The target was a LytTR family transcriptional regulator from Erysipelothrix, or possibly one domain of it: MMRIELHSDLDENEIKEKLKSAEIVSEGDYLLIPKNNRFKVYDTEGLIFINLEDIAYVEAFDKIVTVYTEHKHYVSLIKLYEYEDEADYFIRISKSVVVNKHHIQEIRPSLNMKFKLVVNDTLLEVNRTYYYEFKAHIGI

The starting binder was a nanobody (VHH), numbered sequentially rather than by an antibody scheme: DVQLQASGGGSVQAGGSLRLSCVASQNDLPIKAAGWYRQVPGSQRERVALIKNDETLYAGSVEGRFTISRDNAKNSIYLQMNNLKPEDSAVYYCRALFNGGYWGQGTQVTVSS

Predicted starting complex, target first:
């Protein structure tokens, strides 16, 4: 029998009724979390809803703002700077890039008050202009 | 459907060199970023090298000995491995990022002392 912890946004009685083969406990082997897919973006098939937390970084290039998740990318409905207001885990690291701090895999100092970041197994750079703001957000 | 074919592995004595190649055979999109990874049985896959445009990053254990490069015209990624050590023995996997990330099947590198 699966021992499942519930996220606080879920109604325990409703979930118990739907998942009768599982035991709902305060300390379990699994955590059930509601899917929050309300952030709007575009892909080739049109308007798509994604989870804001799944965004790893956002890049502005040639007047297009591209949203990158772990496996896919999308066209943004909002401008790059607006991501800084969407959640406190979005950090501006250059004129063209905002990163989700929860998706940073590695941080390395670089010359001239910069950082190299590994995100989605690729490299991003924290420019000199954003160096101290980035350090404060990360707590380093 | 993108396929990455890694090759160039083999057996070599410590101090020797090998050059790994990875070719993307089915996607005409340019490679945005690429990397080499390695794995010994029973361990997690380790990131060895990354490349994006002209920027590179290496694991500390291989820095100064390994060089990652790419040839966009050939859709190819390379790893030059010099001064090889027994602890470099592993299955080496390439990864390429286009619109998503893809893995090669791996090539065995064995370094004998």
């Amino acid at each position: 029998m699966m021992r499942i912890e519930l996220h606080s946004d879920l109604d325990e009685n409703e979930i118990k009724e739907k998942l009768k083969s599982a035991e709902i406990v305060s300390e379990g082997d699994y955590l059930l979390i509601p899917k929050n897919n309300r952030f709007k973006v575009y892909d080739t098939e049109g308007l798509i809803f994604i989870n804001l937390e799944d965004i790893a970084y956002v890049e502005a290039f040639d007047k297009i703002v591209t949203v990158y998740t772990e496996h896919k990318h999308y066209v943004s409905l909002i401008k790059l700077y607006e991501y800084e207001d969407e959640a406190d885990y979005f950090i501006r690291i250059s004129k063209s890039v905002v990163v989700n701090k929860h998706h940073i895999q590695e941080i390395r100092p670089s010359l001239n008050m910069k950082f190299k970041l590994v995100v989605n197994d690729t490299l991003l750079e924290v420019n000199r202009t954003y160096y101290y703001e980035f350090k404060a957000h990360i707590g380093i | 459907d993108v396929q990455l074919q890694a090759s160039g592995g083999g057996s070599v004595q410590a101090g020797g060199s090998l050059r790994l190649s990875c070719v993307a055979s089915q996607n005409d999109l340019p490679i945005k970023a690429a990397g080499w990874y390695r794995q010994v049985p029973g361990s997690q896959r380790e990131r060895v090298a990354l490349i994006k445009n002209d920027e590179t990053l290496y694991a500390g254990s291989v820095e100064g000995r390994f060089t990652i490069s790419r040839d966009n015209a050939k859709n190819s990624i390379y790893l030059q491995m010099n001064n090889l050590k027994p602890e470099d023995s592993a299955v080496y996997y390439c990864r390429a990022l286009f619109n998503g990330g893809y893995w090669g099947q791996g090539t065995q590198v064995t370094v004998s002392s």

The target site comprised strand residues, including Glu106, Arg108, Lys116, Val118 and Thr122 to Glu125, and loop residues such as His73 and Asp121. The binder engaged it through its CDRs and through framework residues Tyr37 and Arg47. All structures and binding effects described here were computed and would need confirmation by experiment.

The first mutant combined A33S in CDR1 with E55D in CDR2. Ala33 had packed on target Thr122, while Glu55 had formed a salt bridge with target Lys116 but lay near the like-charged Glu125. Together the substitutions strengthened predicted binding, and this mutant became the current lead. Ser33 hydrogen-bonded to Thr122, whereas Asp55 lost the salt bridge and remained near Glu125. The new hydroxyl was the likelier source of the gain, although it was not tested alone.

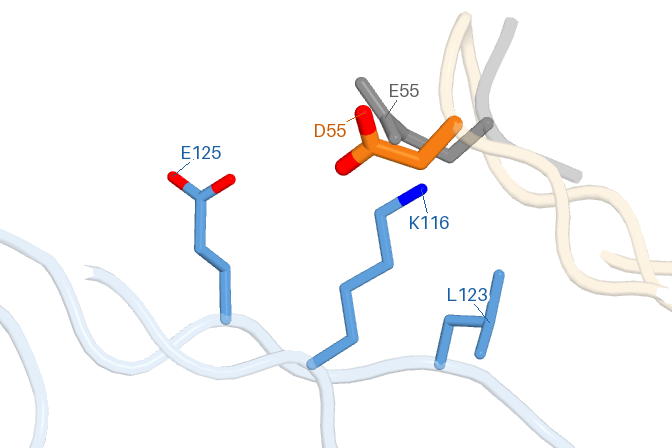
E55D beside target Lys116, Leu123 and Glu125, with the old side chain gray, the new one orange and target residues blue. Dashes in these pictures mark polar contacts in a single prediction; a bond that most other predictions lack is treated as absent in the text.

L50Y and T56V in CDR2 were joined by G100H in CDR3. Leu50 had rested on target Val118 and Asp121 to Leu123, Thr56 had made a backbone hydrogen bond to Lys116, and Gly100 had only grazed His71. With these changes, the binder ended up with far worse predicted binding. No reliable pose emerged, though tyrosine may have been too bulky for the space that leucine filled.

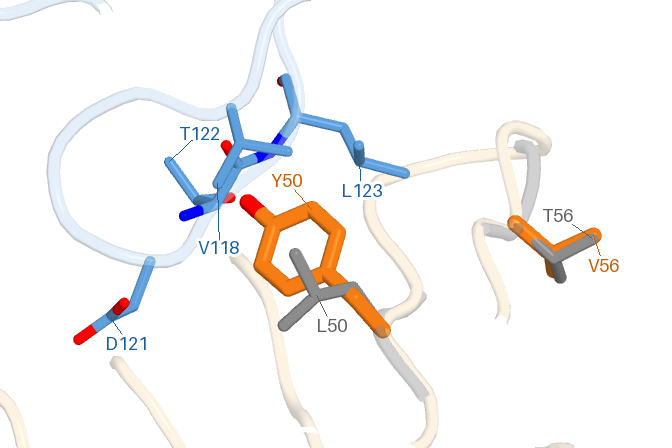
L50Y and T56V, overlaid on the earlier pose, with target Val118, Asp121, Thr122 and Leu123.

T56D and L57P altered adjacent CDR2 residues: Thr56, bonded through its backbone to target Lys116, and Leu57, which lay against target Arg108, Val118 and Leu123. The predicted result was a large setback. The complex could not be modelled with confidence. Proline restricts the backbone and may have disturbed both the packing and the neighbouring hydrogen bonds.

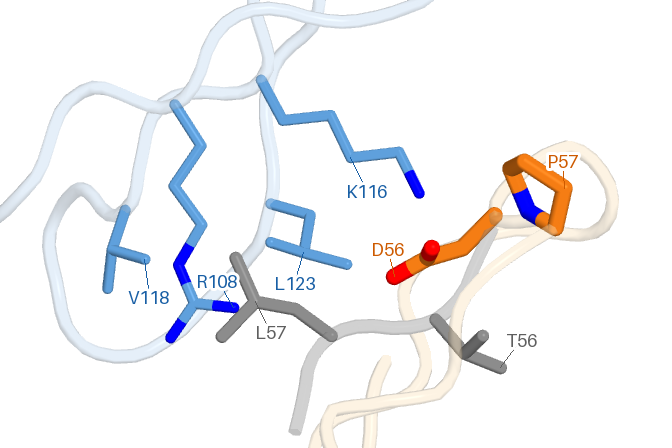
L57P and T56D, overlaid on the earlier pose, with target Arg108, Lys116, Val118 and Leu123.

L50E replaced the leucine on the target's Val118 and Leu123 patch, and D55N replaced the aspartate near target Glu125. The mutant was predicted to bind far less strongly than the current lead. Its placement was uncertain, but a carboxylate on a hydrophobic patch beside target Asp121 would plausibly outweigh any relief of repulsion at position 55.

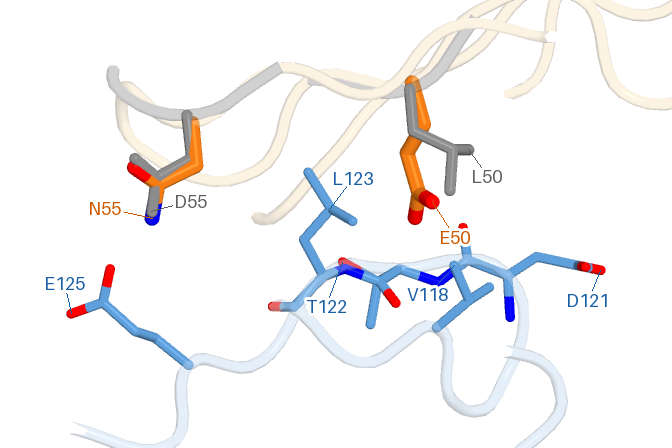
L50E and D55N, overlaid on the earlier pose, with target Val118, Asp121, Thr122, Leu123 and Glu125.

D55Y changed the same aspartate near target Glu125, while A59D replaced a CDR2 alanine that had scarcely reached target Arg108. The pair greatly weakened predicted binding. Without a credible pose, the effect of the aromatic ring could not be separated from that of the new charge.

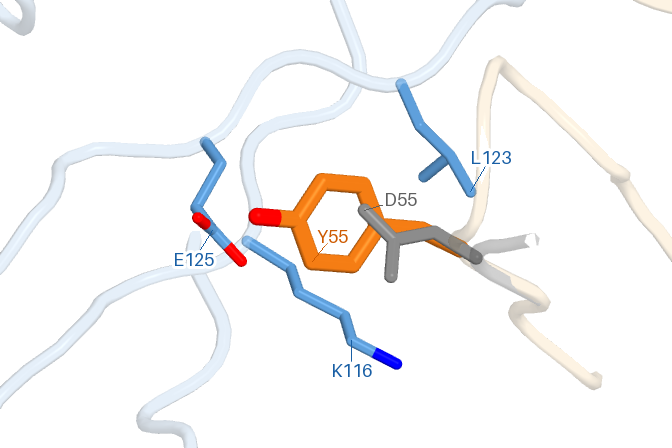
D55Y, overlaid on the earlier pose, with target Lys116, Leu123 and Glu125.

K32I, D55L and L97Y spanned all three CDRs. Lys32 had made no consistent contact, Asp55 had sat near target Glu125, and Leu97 had packed on target Thr122. The binder came out with far better predicted binding and became the current lead. Ile32 and Tyr97 both packed on target Tyr68, and Tyr97 hydrogen-bonded to the backbone of Thr69 and Lys72. Leu55 lay along target Leu123 to Glu125. Binder Lys52 exchanged its hydrogen bond to the Leu123 backbone for a salt bridge with target Glu59, while binder Arg95 lost its salt bridge with Asp121. Broader packing and the removal of a repulsive charge probably contributed, but no substitution could be credited alone.

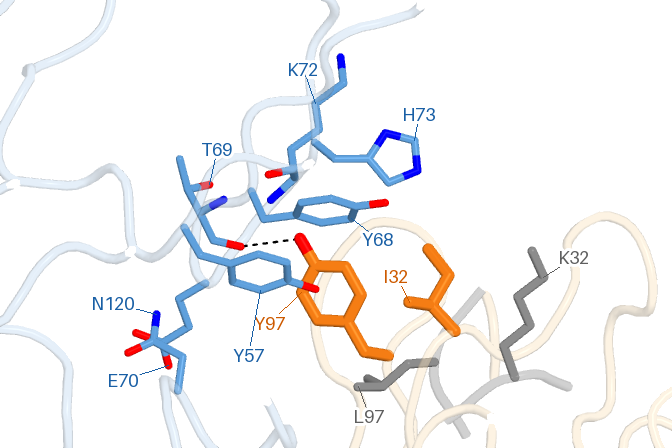
L97Y and K32I with target Tyr57, Tyr68 to His73 and Asn120.

I32W and L55V changed the isoleucine on target Tyr68 and the leucine along target Leu123 to Glu125. In the prediction, this was a major setback. No dependable pose was found. Tryptophan may have crowded Tyr68, or valine may have been too short to cover the strand.

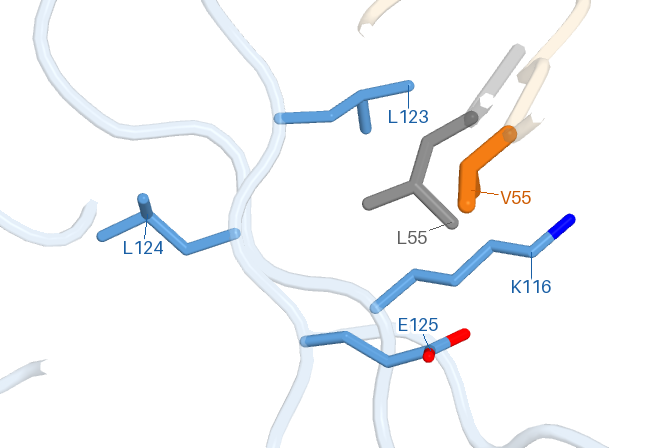
L55V with target Lys116, Leu123, Leu124 and Glu125.

L55D returned aspartate to the position along target Leu123 to Glu125. It was paired with N99D in CDR3, where Asn99 had packed on target Lys72 and His73 and bonded to the His73 backbone. This mutant was expected to bind less strongly than the current lead. Asp55 formed a salt bridge with Lys116 but kept only the Leu123 packing and again approached Glu125. Asp99 retained just a backbone hydrogen bond to His73. The salt bridge apparently did not compensate for the lost packing and renewed repulsion.

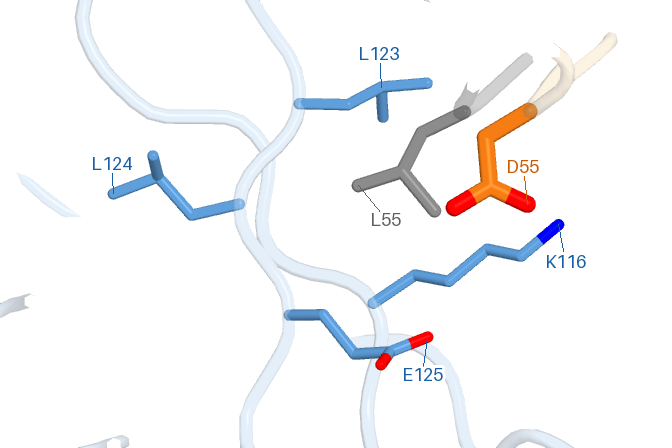
L55D with target Lys116, Leu123, Leu124 and Glu125.

Y97W and G100T both fell in CDR3. Tyr97 had engaged target Tyr68 and the backbone of Thr69 and Lys72, while Gly100 had brushed Glu70 to Lys72. These substitutions weakened predicted binding. Trp97 made only glancing contact with target Glu70 and Asn120, as did Thr100 with His71, although binder Arg95 regained its salt bridge with Asp121. A larger ring without the hydroxyl seemed unable to reproduce tyrosine's fit.

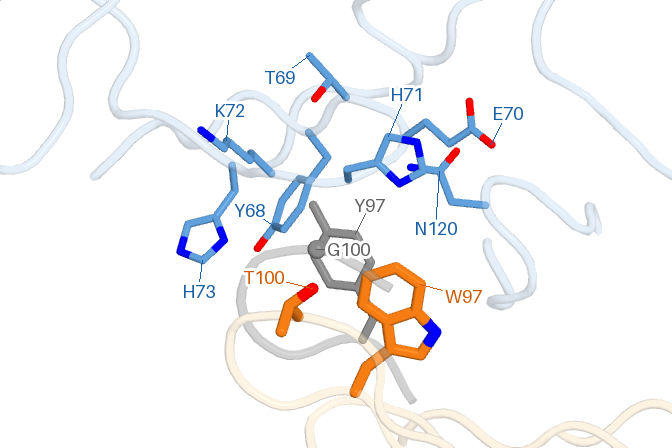
Y97W and G100T with target Tyr68 to His73 and Asn120.

L55K and Y97K put lysines in place of the leucine on target Leu123 to Glu125 and the tyrosine on target Tyr68. The binder was left with much worse predicted binding. The model gave no trustworthy placement. Flexible, charged chains were probably poor replacements for the packing residues, even with Glu125 nearby.

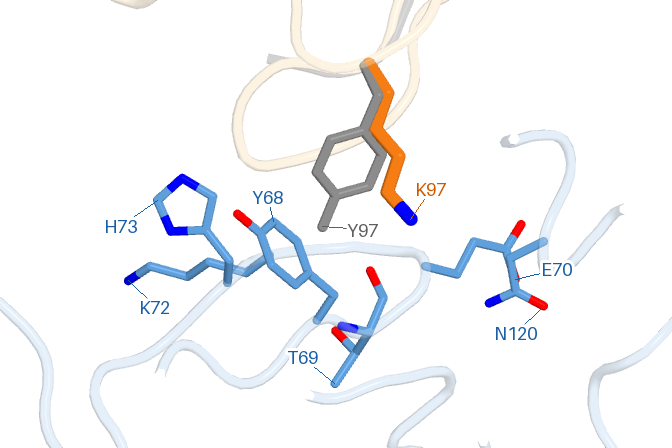
Y97K, overlaid on the earlier pose, with target Tyr68, Thr69, Glu70, Lys72, His73 and Asn120.

N99D was then made alone, replacing the asparagine against target Lys72 and His73. The predicted change was roughly neutral, and the current lead was retained. Asp99 lost the packing but had a backbone hydrogen bond to His73. Those side-chain contacts therefore appeared dispensable, pointing to L55D as the cause of the decline when the two were combined.

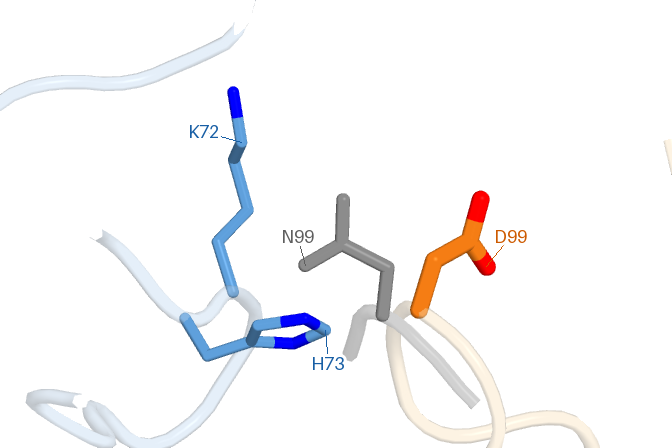
N99D with target Lys72 and His73.

K52E reversed the charge of a CDR2 lysine that had paired with target Glu59 and packed on Leu123, while Y97W again replaced the tyrosine on target Tyr68. The mutant was computed to bind far less strongly than the current lead. No convincing pose resulted. Because the earlier Trp97 mutant had suffered less, repulsion between Glu52 and target Glu59 was a likely added penalty.

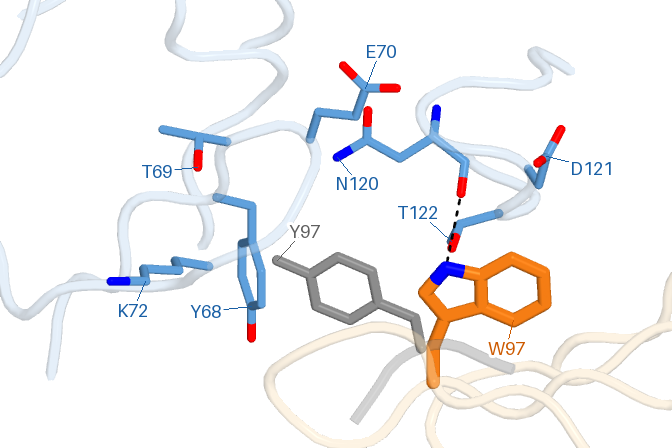
Y97W with target Tyr68, Thr69, Glu70, Lys72 and Asn120 to Thr122.

G100R alone replaced the glycine that had brushed target Glu70 to Lys72. It strengthened predicted binding and was carried forward in the current lead. Arg100 itself only skimmed target His71, but binder Tyr97 gave up its bond to the Lys72 backbone and bonded to both the backbone and side chain of His73. The benefit may thus have been indirect, through a repositioned CDR3.

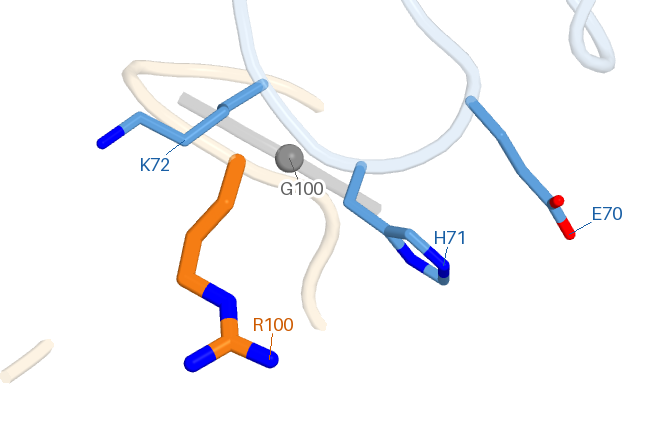
G100R with target Glu70, His71 and Lys72.

L55V, Y97Q and R100S were introduced together. Leu55 had covered target Leu123 to Glu125, Tyr97 had engaged Tyr68 and His73, and Arg100 had lightly touched His71. The binder ended up with far poorer predicted binding. Val55 packed on target Lys116 instead, Gln97 hardly reached Asn120, and Ser100 stayed marginal to His71. Losing both the leucine and tyrosine contacts probably explained much of the decline.

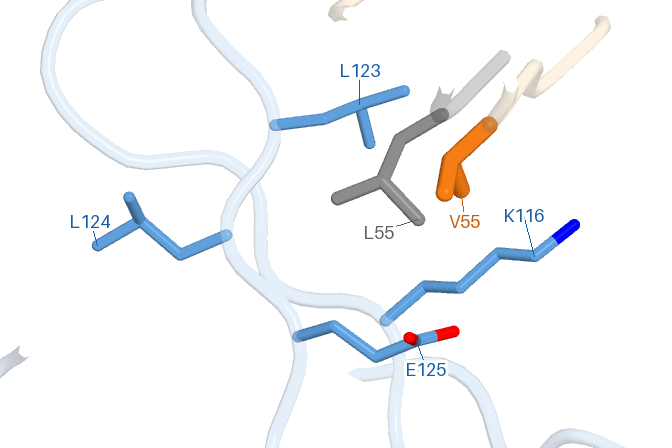
L55V with target Lys116, Leu123, Leu124 and Glu125.

N99D and G101D added acidic residues to CDR3, where Asn99 now only grazed target His71 to His73 and Gly101 grazed His71. The prediction was an improvement, making this mutant the current lead. Asp99 remained peripheral and Asp101 made no lasting contact, while binder Arg95 gained packing on target Asp121 and a hydrogen bond to its backbone. N99D had been neutral in an earlier background, which suggested a role for G101D, but the new side chains' contacts did not explain the gain.

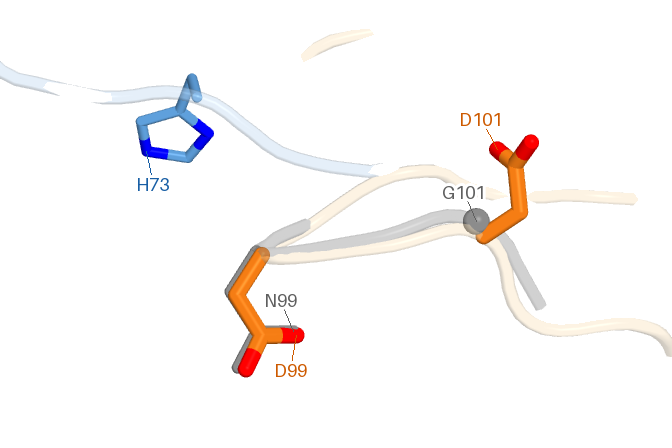
N99D and G101D with target His73.

This mutant was the best overall, carrying K32I, A33S, E55L, L97Y, N99D, G100R and G101D. It had a confidently modelled interface and far better predicted binding than the starting nanobody.

Its sequence was: DVQLQASGGGSVQAGGSLRLSCVASQNDLPIISAGWYRQVPGSQRERVALIKNDLTLYAGSVEGRFTISRDNAKNSIYLQMNNLKPEDSAVYYCRAYFDRDYWGQGTQVTVSS

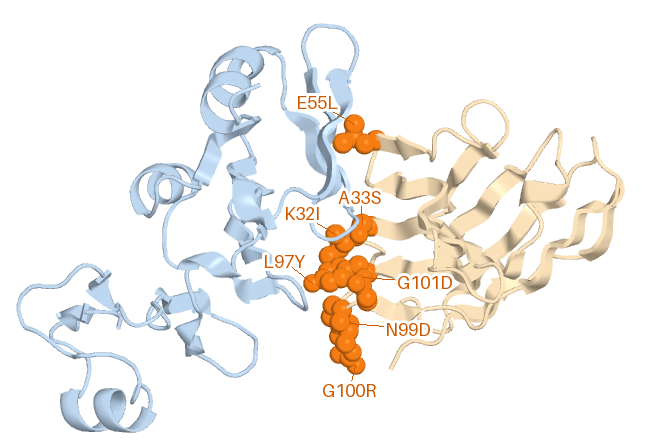
The final complex, with the target pale blue, the binder pale orange and side chains that differ from the start as orange spheres.

Overall, the predictions favored binder leucines at 50, 55 and 57 over the target surface around Leu123, and tyrosine at 97 to pack on target Tyr68 and hydrogen-bond to His73. They also favored a small hydroxyl at 33 for target Thr122 and a positive charge at 52 for target Glu59. Binder Tyr37, Arg47 and Arg95, never varied, held target Asp121, with Arg47 also pairing with Glu106, while the backbones of Thr56 and Tyr58 bonded to target Lys116 and Arg108. Arginine at 100 and the aspartates at 99 and 101 appeared to help indirectly. The changes to avoid, mostly inferred from combined substitutions, were bulk or charge at 50, an acid at 52, a charged or shorter side chain at 55, proline at 57, and tryptophan, lysine or glutamine in place of Tyr97.